# Fitting a nanobody to a Hyphomicrobium regulatory protein

The surface covered here, on a regulatory protein from Hyphomicrobium, consists of an exposed strand and a neighboring helix bearing both charged and hydrophobic side chains. The binder is a 119-residue nanobody. All structures and outcomes below are computed rather than measured, and real binding may differ.

Target sequence: MALVLVAFAAVLPAVAGERSTDVELIMVDDPACRFCQKWNEAVGKGYAKSPEGAAAPLKRVPRGAPELQGLAPVIYTPTFIVMDGGGEVGRISGYSGPSYFYSDLRDILARAGHLRGS

Starting nanobody: QVQLAETGGGLVQPGGARTLSCAASESISDFEAVGWYRQAPGKPRELVAEILRNGGINYGDSLKGRFTISRDNAANTVNLQMNNLAPEDTALYYCNAMVIRRNVIYTYWGQGTQVTVSS

Predicted structure:
Amino acid sequence: MALVLVAFAAVLPAVAGERSTDVELIMVDDPACRFCQKWNEAVGKGYAKSPEGAAAPLKRVPRGAPELQGLAPVIYTPTFIVMDGGGEVGRISGYSGPSYFYSDLRDILARAGHLRGS
Amino acid sequence: QVQLAETGGGLVQPGGARTLSCAASESISDFEAVGWYRQAPGKPRELVAEILRNGGINYGDSLKGRFTISRDNAANTVNLQMNNLAPEDTALYYCNAMVIRRNVIYTYWGQGTQVTVSS
């Protein structure tokens, strides 16, 4: 009676790493908002291809949207809210140009463990 | 970077009381808001209580005056006194802090402490 030891090379599933699919950027948007239009022109067209956009995909919502329930009130448009696994980790009230937007967003994402900071 | 550490969770009988404490790595007097949230399984995270920099206090709608939040600047803690606990209060309780820099709000979470009210 021969005992055959078969070494199985187990293909381990990839270690669950960063939870980028649970991270999103909510833009509280208003069609009549001039600064929302300025963001769209300067940032919006390229956002999805940026490192920040890959880490935190954009979701646009109006004031009063269900996605905002339970969060701190939104006073200004645009307001950008970074959500991580159901919890807000930061927000940017208003828009002061692409340099401040990306710098602030990178900092929020880095503090939440989703993007290297500046 | 703000670190928040919760203590005081555990098993409690219905009608009982419990105090949760949150220790912060930075002065809590500098936070724009500091307080407590909770999350029951399968439910969204909800506000329990918060203290604003101006001293204002907000409580979640469902608490009916059973919970009291306070801060102790000397100990650098934010405490939640919970009274008359019921099974619906079973949840993971999170310490939360908000810091404002210009037009940006940074939100920090603790790891959470479990409170379980036996039925």
């Amino acid at each position: 009676m021969a005992l055959v030891l078969v070494a199985f090379a187990a293909v381990l599933p990839a270690v669950a790493g960063e939870r980028s699919t649970d991270v999103e950027l909510i833009m509280v948007d208003d069609p009549a908002c001039r600064f929302c239009q300025k963001w769209n022109e300067a940032v919006g067209k390229g956002y999805a291809k940026s490192p920040e956009g890959a880490a935190a995909p954009l979701k646009r919502v109006p004031r009063g949207a269900p996605e905002l329930q339970g969060l701190a009130p939104v006073i200004y448009t645009p307001t950008f809210i970074v959500m991580d696994g159901g919890g807000e980790v930061g927000r940017i009230s208003g828009y002061s140009g692409p340099s401040y937007f990306y710098s602030d967003l990178r900092d929020i994402l880095a503090r939440a463990g989703h993007l290297r900071g500046s | 970077q703000v670190q928040l550490a919760e203590t005081g969770g555990g098993l409690v009988q219905p009608g009982g009381a419990r105090t949760l404490s949150c220790a912060a790595s930075e002065s809590i007097s500098d936070f724009e808001a500091v307080g407590w949230y909770r999350q029951a399984p399968g439910k969204p995270r909800e506000l329990v209580a918060e203290i604003l920099r101006n001293g204002g206090i907000n409580y979640g709608d469902s608490l009916k005056g059973r919970f009291t939040i306070s801060r102790d600047n000397a100990a650098n803690t934010v405490n939640l006194q919970m009274n008359n606990l019921a099974p619906e209060d079973t949840a993971l309780y999170y310490c939360n802090a908000m810091v404002i820099r210009r037009n940006v709000i940074y939100t920090y979470w603790g790891q959470g402490t479990q409170v379980t009210v036996s039925s």

Residues are numbered sequentially along each chain, not by an antibody scheme. In the starting design, the binder's CDR3 loop runs along the target's strand, with binder N103, I105 and T107 making backbone hydrogen bonds to target S93, R91 and V89, respectively. Binder V104 and Y106 face the target's helix, while binder R101 and R102 form salt bridges with its D107 and D104. Each candidate is made from the running best and compared with it, and substitutions always refer to the binder.

## 1. N103D, I105V and Y108F

What happens when CDR3 takes these conservative-looking substitutions together? The combination is computed to be unfavorable.

Before the change, binder N103 hydrogen-bonds to the backbone of target S93, binder I105 pairs with and rests against target R91, and binder Y108 hydrogen-bonds to target R111. The candidate cannot be placed reliably, so its contacts are unknown. Aspartate lacks asparagine's side-chain donor and phenylalanine lacks tyrosine's hydroxyl. Either loss could matter, but no substitution can be singled out.

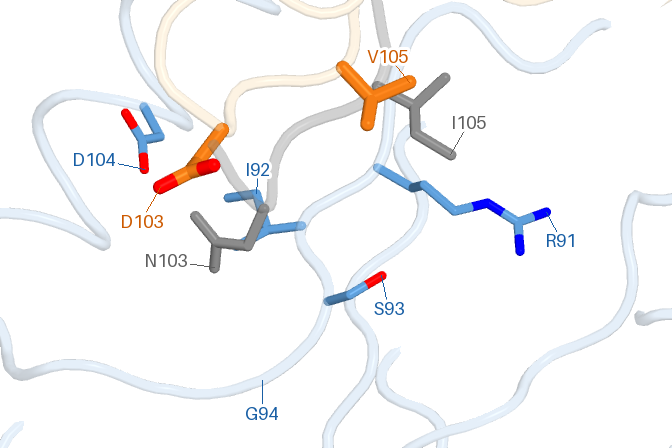
I105V and N103D, laid onto the earlier pose near target R91, S93 and D104, with old side chains gray, new ones orange and target residues blue. Here and below, any dashes link polar atoms that lie close in one sampled model; the text follows the consensus of the predictions, so the two can differ.

## 2. V104I, Y106S and Y108D

How does the design fare with a longer side chain at 104 and shorter ones at 106 and 108? This set is also computed to be unfavorable.

Binder V104 originally sits against target I92, D104 and I108. Binder Y106 covers target D107, I108 and R111 and hydrogen-bonds to D107, while binder Y108 bonds to R111. No dependable pose emerges for the candidate. Removing both rings may strip too much cover from the helix, though the isoleucine could also contribute.

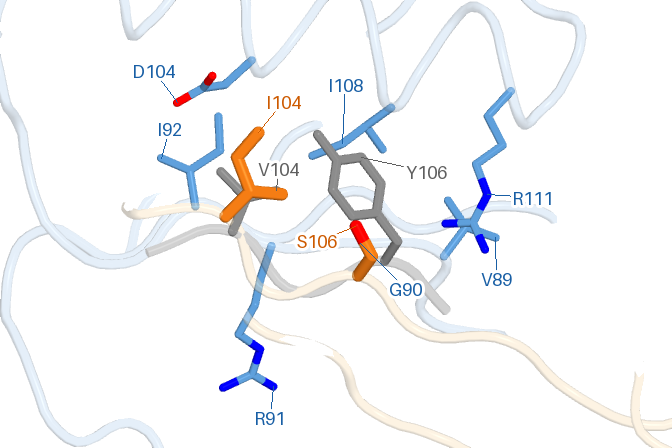
V104I and Y106S near target I92, D104, I108 and R111.

## 3. M98R

Does arginine in place of methionine, early in CDR3, make a difference? M98R is computed to be favorable, and the candidate becomes the running best.

Neither side chain holds a steady contact with the target at this stage, so the contacts do not explain the gain. An effect on the loop's shape or overall charge is possible.

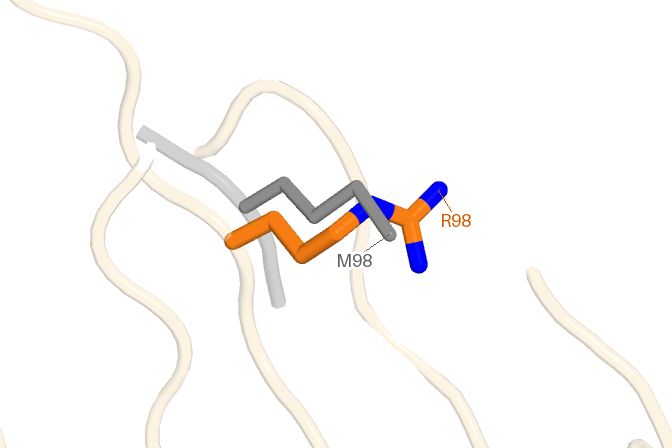
M98R, with no target residue close enough to be drawn.

## 4. N103Y, Y106N and Y108W

What follows from putting large rings at 103 and 108 and a small amide at 106? The computed result is strongly unfavorable.

These substitutions replace the binder side chains that bond to target S93, D107 and R111, and the prediction no longer settles on a pose. Crowding beside the strand or lost cover on the helix could be responsible, but the effects cannot be separated.

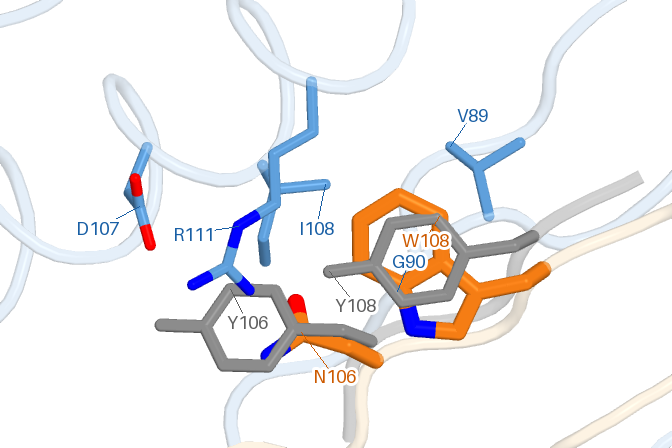
Y106N and Y108W near target D107, I108 and R111.

## 5. I105T

How is a smaller, more polar residue received at position 105? This substitution is computed to be favorable and joins M98R in the running best.

Binder T105 keeps the backbone hydrogen bond to target R91, although in this model it gives up isoleucine's packing against that residue. Both amino acids branch at the beta carbon, which suits an extended strand. Threonine may preserve that shape while placing less hydrophobic surface beside a charged arginine.

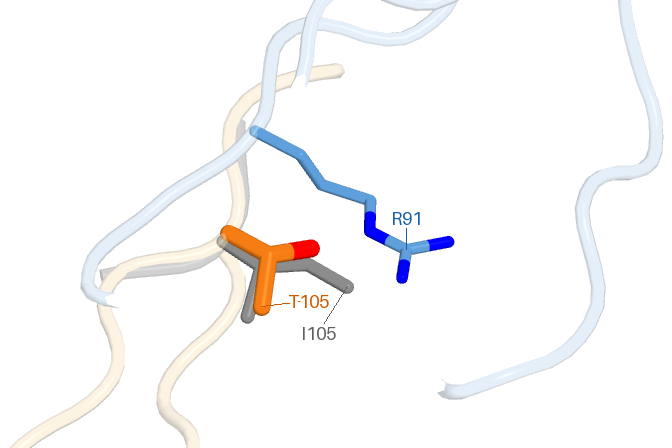
I105T beside target R91.

## 6. Y106Q

Does it matter if glutamine replaces the ring at 106? The exchange is computed to be about neutral, and the running best keeps Y106.

Tyrosine bonds to target D107 and lies across D107, I108 and R111. Glutamine instead concentrates on R111, touching it and hydrogen-bonding to it. The backbone of binder T107 also gains a bond to R111, binder Y108 trades its bond for packing, and binder R101 is no longer close to that like charge. The gains and losses appear to cancel.

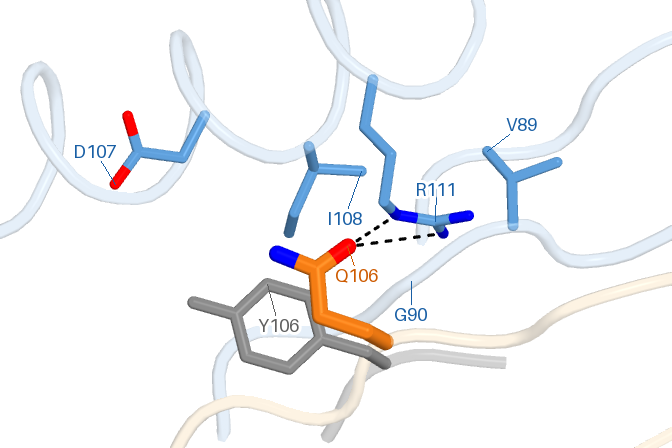
Y106Q near target D107, I108 and R111.

## 7. V104Y

What does an aromatic side chain do at position 104? V104Y is computed to be strongly unfavorable.

In the running best, binder V104 nestles against target D104 and I108 on the helix. With tyrosine there is no trustworthy pose. A likely reading is that the ring needs more room than is available while CDR3 stays paired with the target's strand.

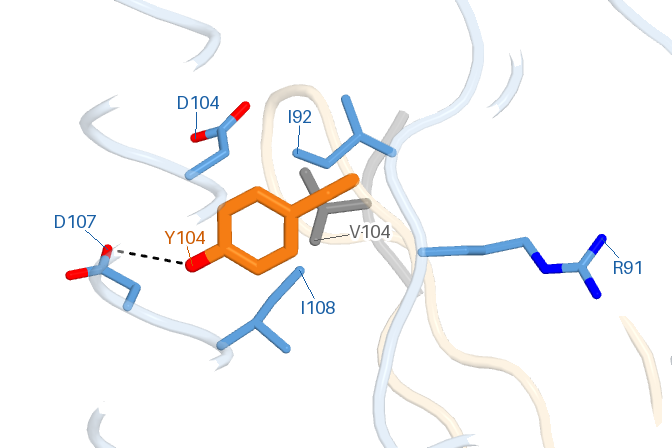
V104Y near target I92, D104, D107 and I108.

## 8. T105H

How does histidine compare with threonine at 105? By computation, it is unfavorable by a wide margin.

Binder H105 retains the backbone bond to target R91 and adds packing against it, while binder Y106 loses its packing on target D107. These modest shifts hardly account for so large a drop. Histidine lacks beta branching and may support the extended loop less well.

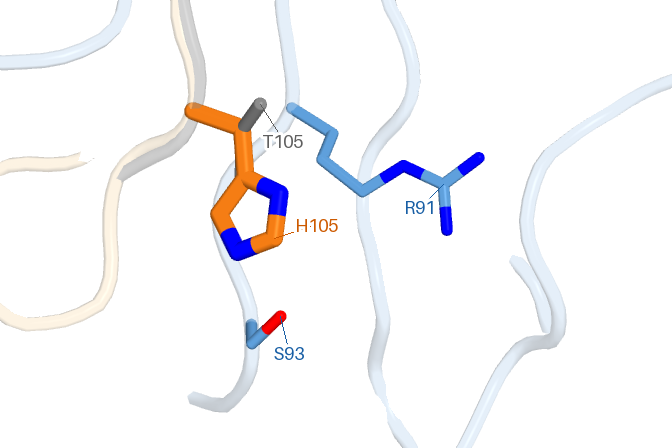
T105H beside target R91 and S93.

## 9. T105N

What about asparagine, which is polar and closer to threonine in size? T105N, too, is computed to be strongly unfavorable.

The backbone bond to target R91 persists and the new side chain leans on R91, but binder N103 stops packing against target S93. Polarity alone is evidently not enough. Isoleucine and threonine both fare better than histidine or asparagine, which suggests that beta branching matters here.

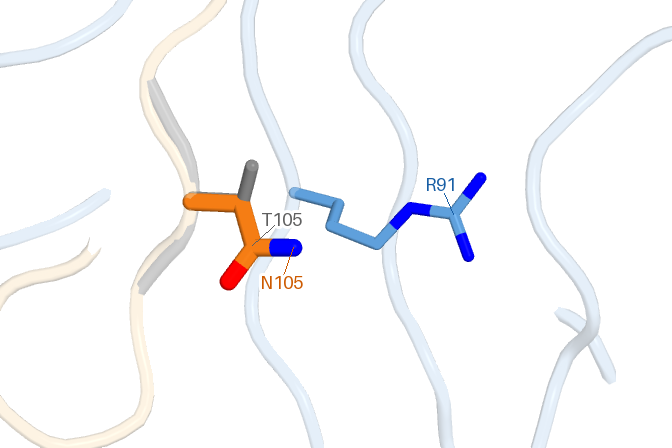
T105N beside target R91.

## 10. T107W

What is the effect of tryptophan further along CDR3, at 107? The substitution is computed to be heavily unfavorable.

Like threonine, binder W107 lies against target E88 and V89 and keeps the backbone bond to V89. It even adds a hydrogen bond to E88. However, the adjacent framework residue, binder W109, loses its contact with target G87. The bulky ring may disturb the fit at this end of the strand, at a cost the extra bond does not repay.

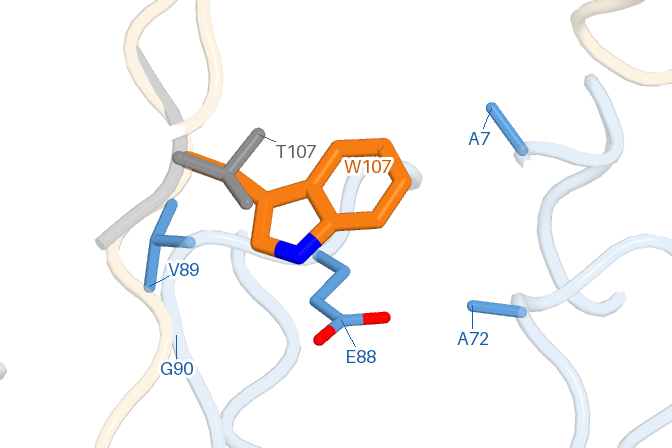
T107W near target E88, V89 and G90, with the old binder laid onto the new pose.

## 11. T107A

And if the side chain at 107 shrinks to a methyl group? The computed outcome is essentially unchanged, so T107 stays.

Binder A107 no longer reaches target E88, but it still touches V89 and bonds to its backbone. This suggests that the position contributes mainly through its main chain.

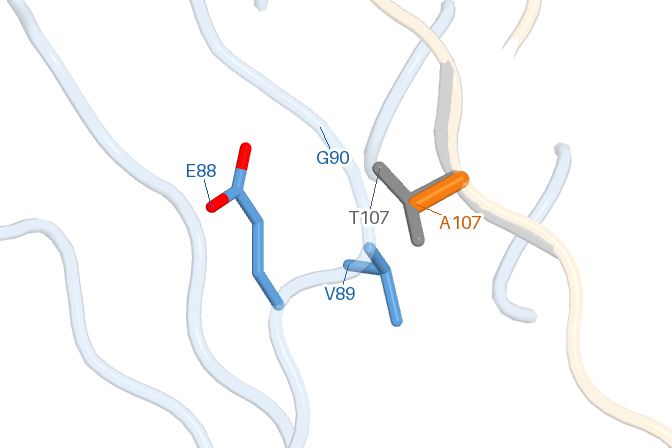
T107A beside target E88, V89 and G90.

## 12. T107V

How does valine, with threonine's shape but no hydroxyl, perform there? It is computed to be roughly neutral and is not carried forward.

Binder V107 preserves the packing on target E88 and V89 and the backbone bond to V89. Elsewhere, binder R101 is no longer near target R111, and binder N103 loses its packing on target S93. The hydroxyl seems dispensable, with small size being what the tolerated residues share.

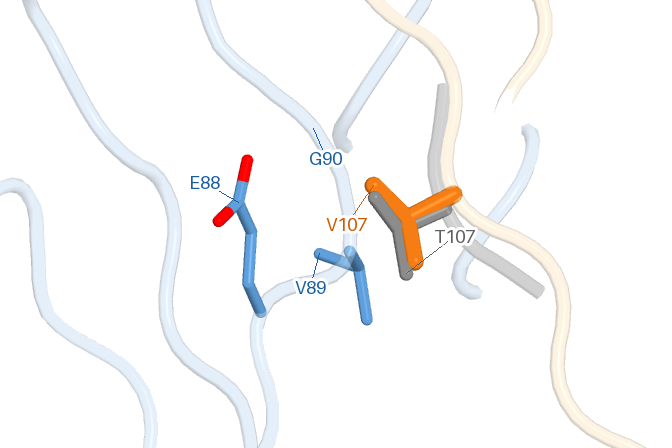
T107V beside target E88, V89 and G90.

## 13. V104T, Y106S and Y108R

What comes of making positions 104, 106 and 108 all more polar? Together, the substitutions are computed to be strongly unfavorable.

The original binder residues cover the target's helix from D104 to R111, and without them the pose is uncertain. Threonine and serine offer less hydrophobic surface to target I108, and the new arginine could repel target R111. Any of these might contribute.

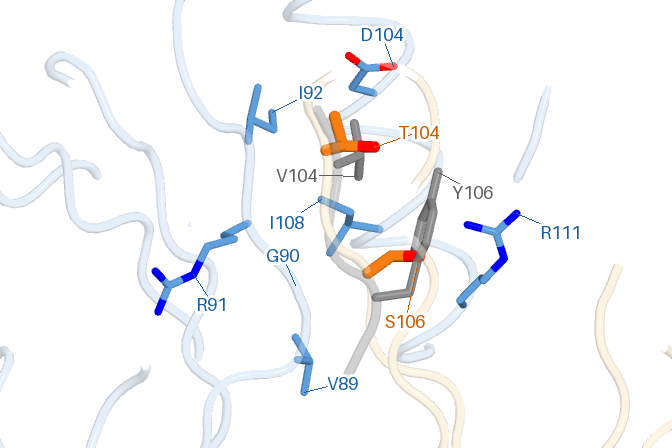
Y106S and V104T near target D104, I108 and R111.

## 14. V104W

How does the largest side chain fare at 104? Tryptophan is computed to be unfavorable, and by a large amount.

Valine's contacts with target D104 and I108 give way to a complex that cannot be modelled with confidence. As with tyrosine, the ring is probably too large for the space beside the helix.

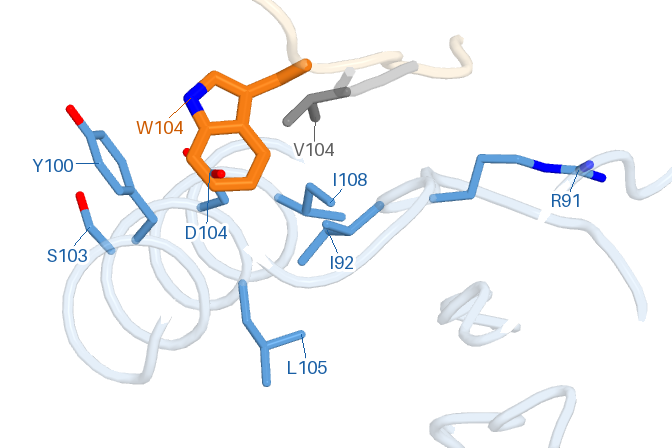
V104W, laid onto the earlier pose, near target I92, Y100, D104 and I108.

## 15. R101Y, T105D and Y106F

What results from removing a positive charge, adding a negative one and dropping a hydroxyl? This candidate is computed to be unfavorable.

By this stage binder R101 sits near the like charge of target R111, whereas Y101 has no lasting target contact. Binder D105 keeps the backbone bond to target R91 and packs against it without forming a salt bridge. Binder F106 keeps tyrosine's packing but loses the bond to target D107. Losing beta branching at 105 would fit the earlier results, although this candidate does not isolate it.

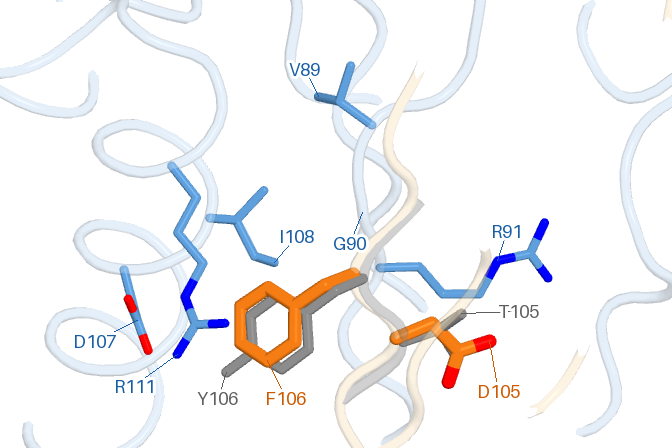
Y106F and T105D near target R91, D107, I108 and R111.

## 16. Y106F

What does Y106F do by itself? Computation finds little difference, and the running best is retained.

The binder's ring still covers target D107, I108 and R111, so the missing hydrogen bond to D107 appears to count for little. The previous candidate's decline therefore more likely involves R101Y, T105D or their combination.

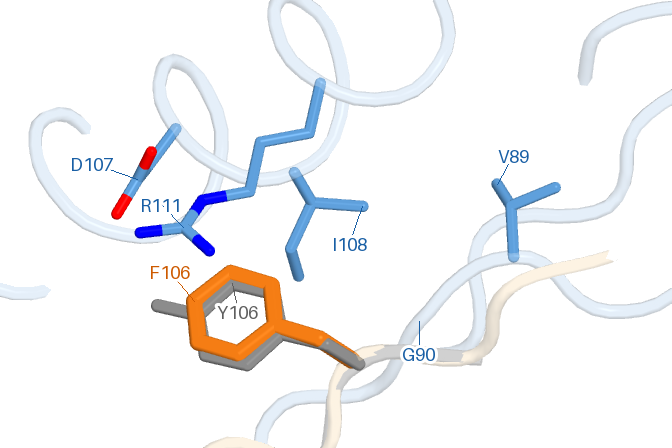
Y106F near target D107, I108 and R111.

## 17. V104T

What if position 104 keeps its shape but gains a hydroxyl? On its own, V104T is computed to be strongly unfavorable.

Binder T104 still touches target I108, but it hydrogen-bonds to target D104 where valine packed against it. Binder N103 also loses its packing on target S93. A partly buried hydroxyl may be a poor trade for a methyl group. Together with the aromatic variants, this implies that the site prefers a residue both small and nonpolar.

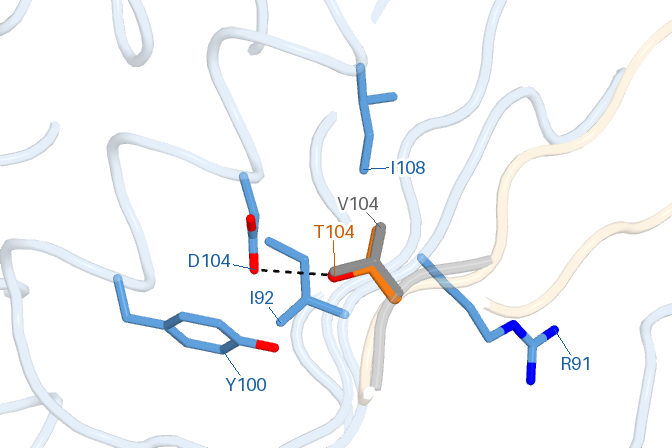
V104T near target I92, D104 and I108.

## 18. F31L, N58R and Y106Q

How does Y106Q fare alongside F31L in CDR1 and N58R in CDR2? The combination is computed to be favorable and becomes the running best.

Neither residue at binder position 31 steadily contacts the target. Binder R58 just grazes the target loop at L71, A72 and P73, where asparagine had no stable contact. Binder Q106 gives up target D107, rests on I108 and R111, and hydrogen-bonds to R111, with the same neighboring rearrangements as in candidate 6. Since Y106Q alone is neutral, the gain presumably requires at least one of the other substitutions, but the contacts do not reveal which.

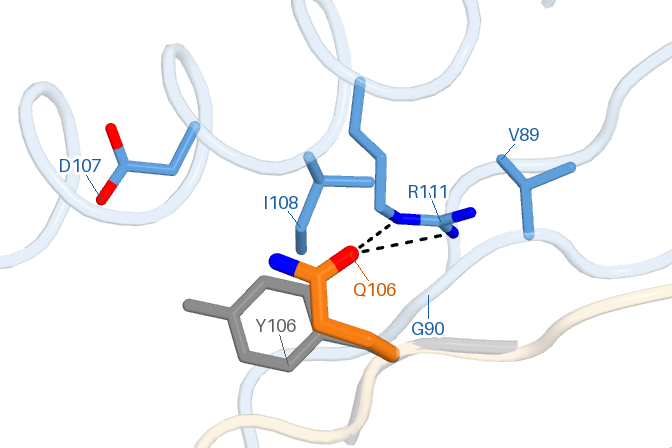
Y106Q near target D107, I108 and R111.

## What this target wants from a binder

The best design overall carries F31L, N58R, M98R, I105T and Y106Q. Relative to the start it is computed to be strongly favorable, and its interface is predicted with confidence.

Final nanobody: QVQLAETGGGLVQPGGARTLSCAASESISDLEAVGWYRQAPGKPRELVAEILRNGGIRYGDSLKGRFTISRDNAANTVNLQMNNLAPEDTALYYCNARVIRRNVTQTYWGQGTQVTVSS

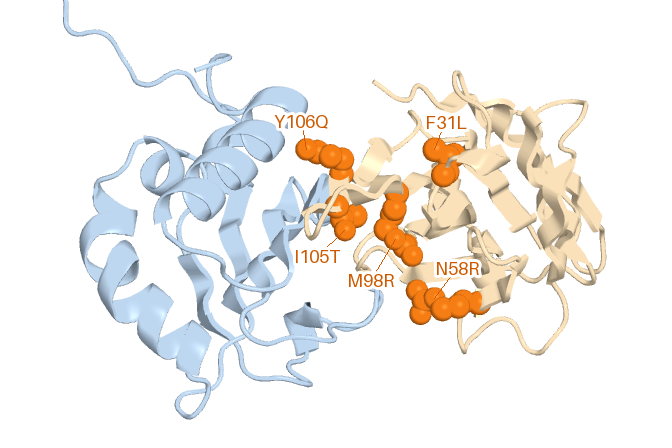
The final complex, with the target pale blue, the binder pale orange and side chains that differ from the start as orange spheres.

The predictions favor a CDR3 that pairs along the target's strand, with binder positions 103, 105 and 107 bonded to the backbone of target S93, R91 and V89. Threonine is the best residue tried at 105, probably because it is compact and beta-branched. Position 107 accepts small residues, whether threonine, valine or alanine.

Against the helix, they favor a small hydrophobic valine at binder 104, touching target D104 and I108. Binder 106 accepts tyrosine, phenylalanine or glutamine, all long enough to reach target R111. In the final model, binder R102 forms a salt bridge with target D104, binder W109 holds the strand's end at target G87 and E88, and binder R98 touches target A72. Binder N103 and Y108 are sensible to keep, since every candidate altering either loses a reliable pose, though neither is tested alone.

The predictions disfavor large rings or threonine at 104, histidine or asparagine at 105, and tryptophan at 107. Several of these add a contact or hydrogen bond and still fare much worse, so preserving the fit of the paired strand appears to matter more than adding interactions.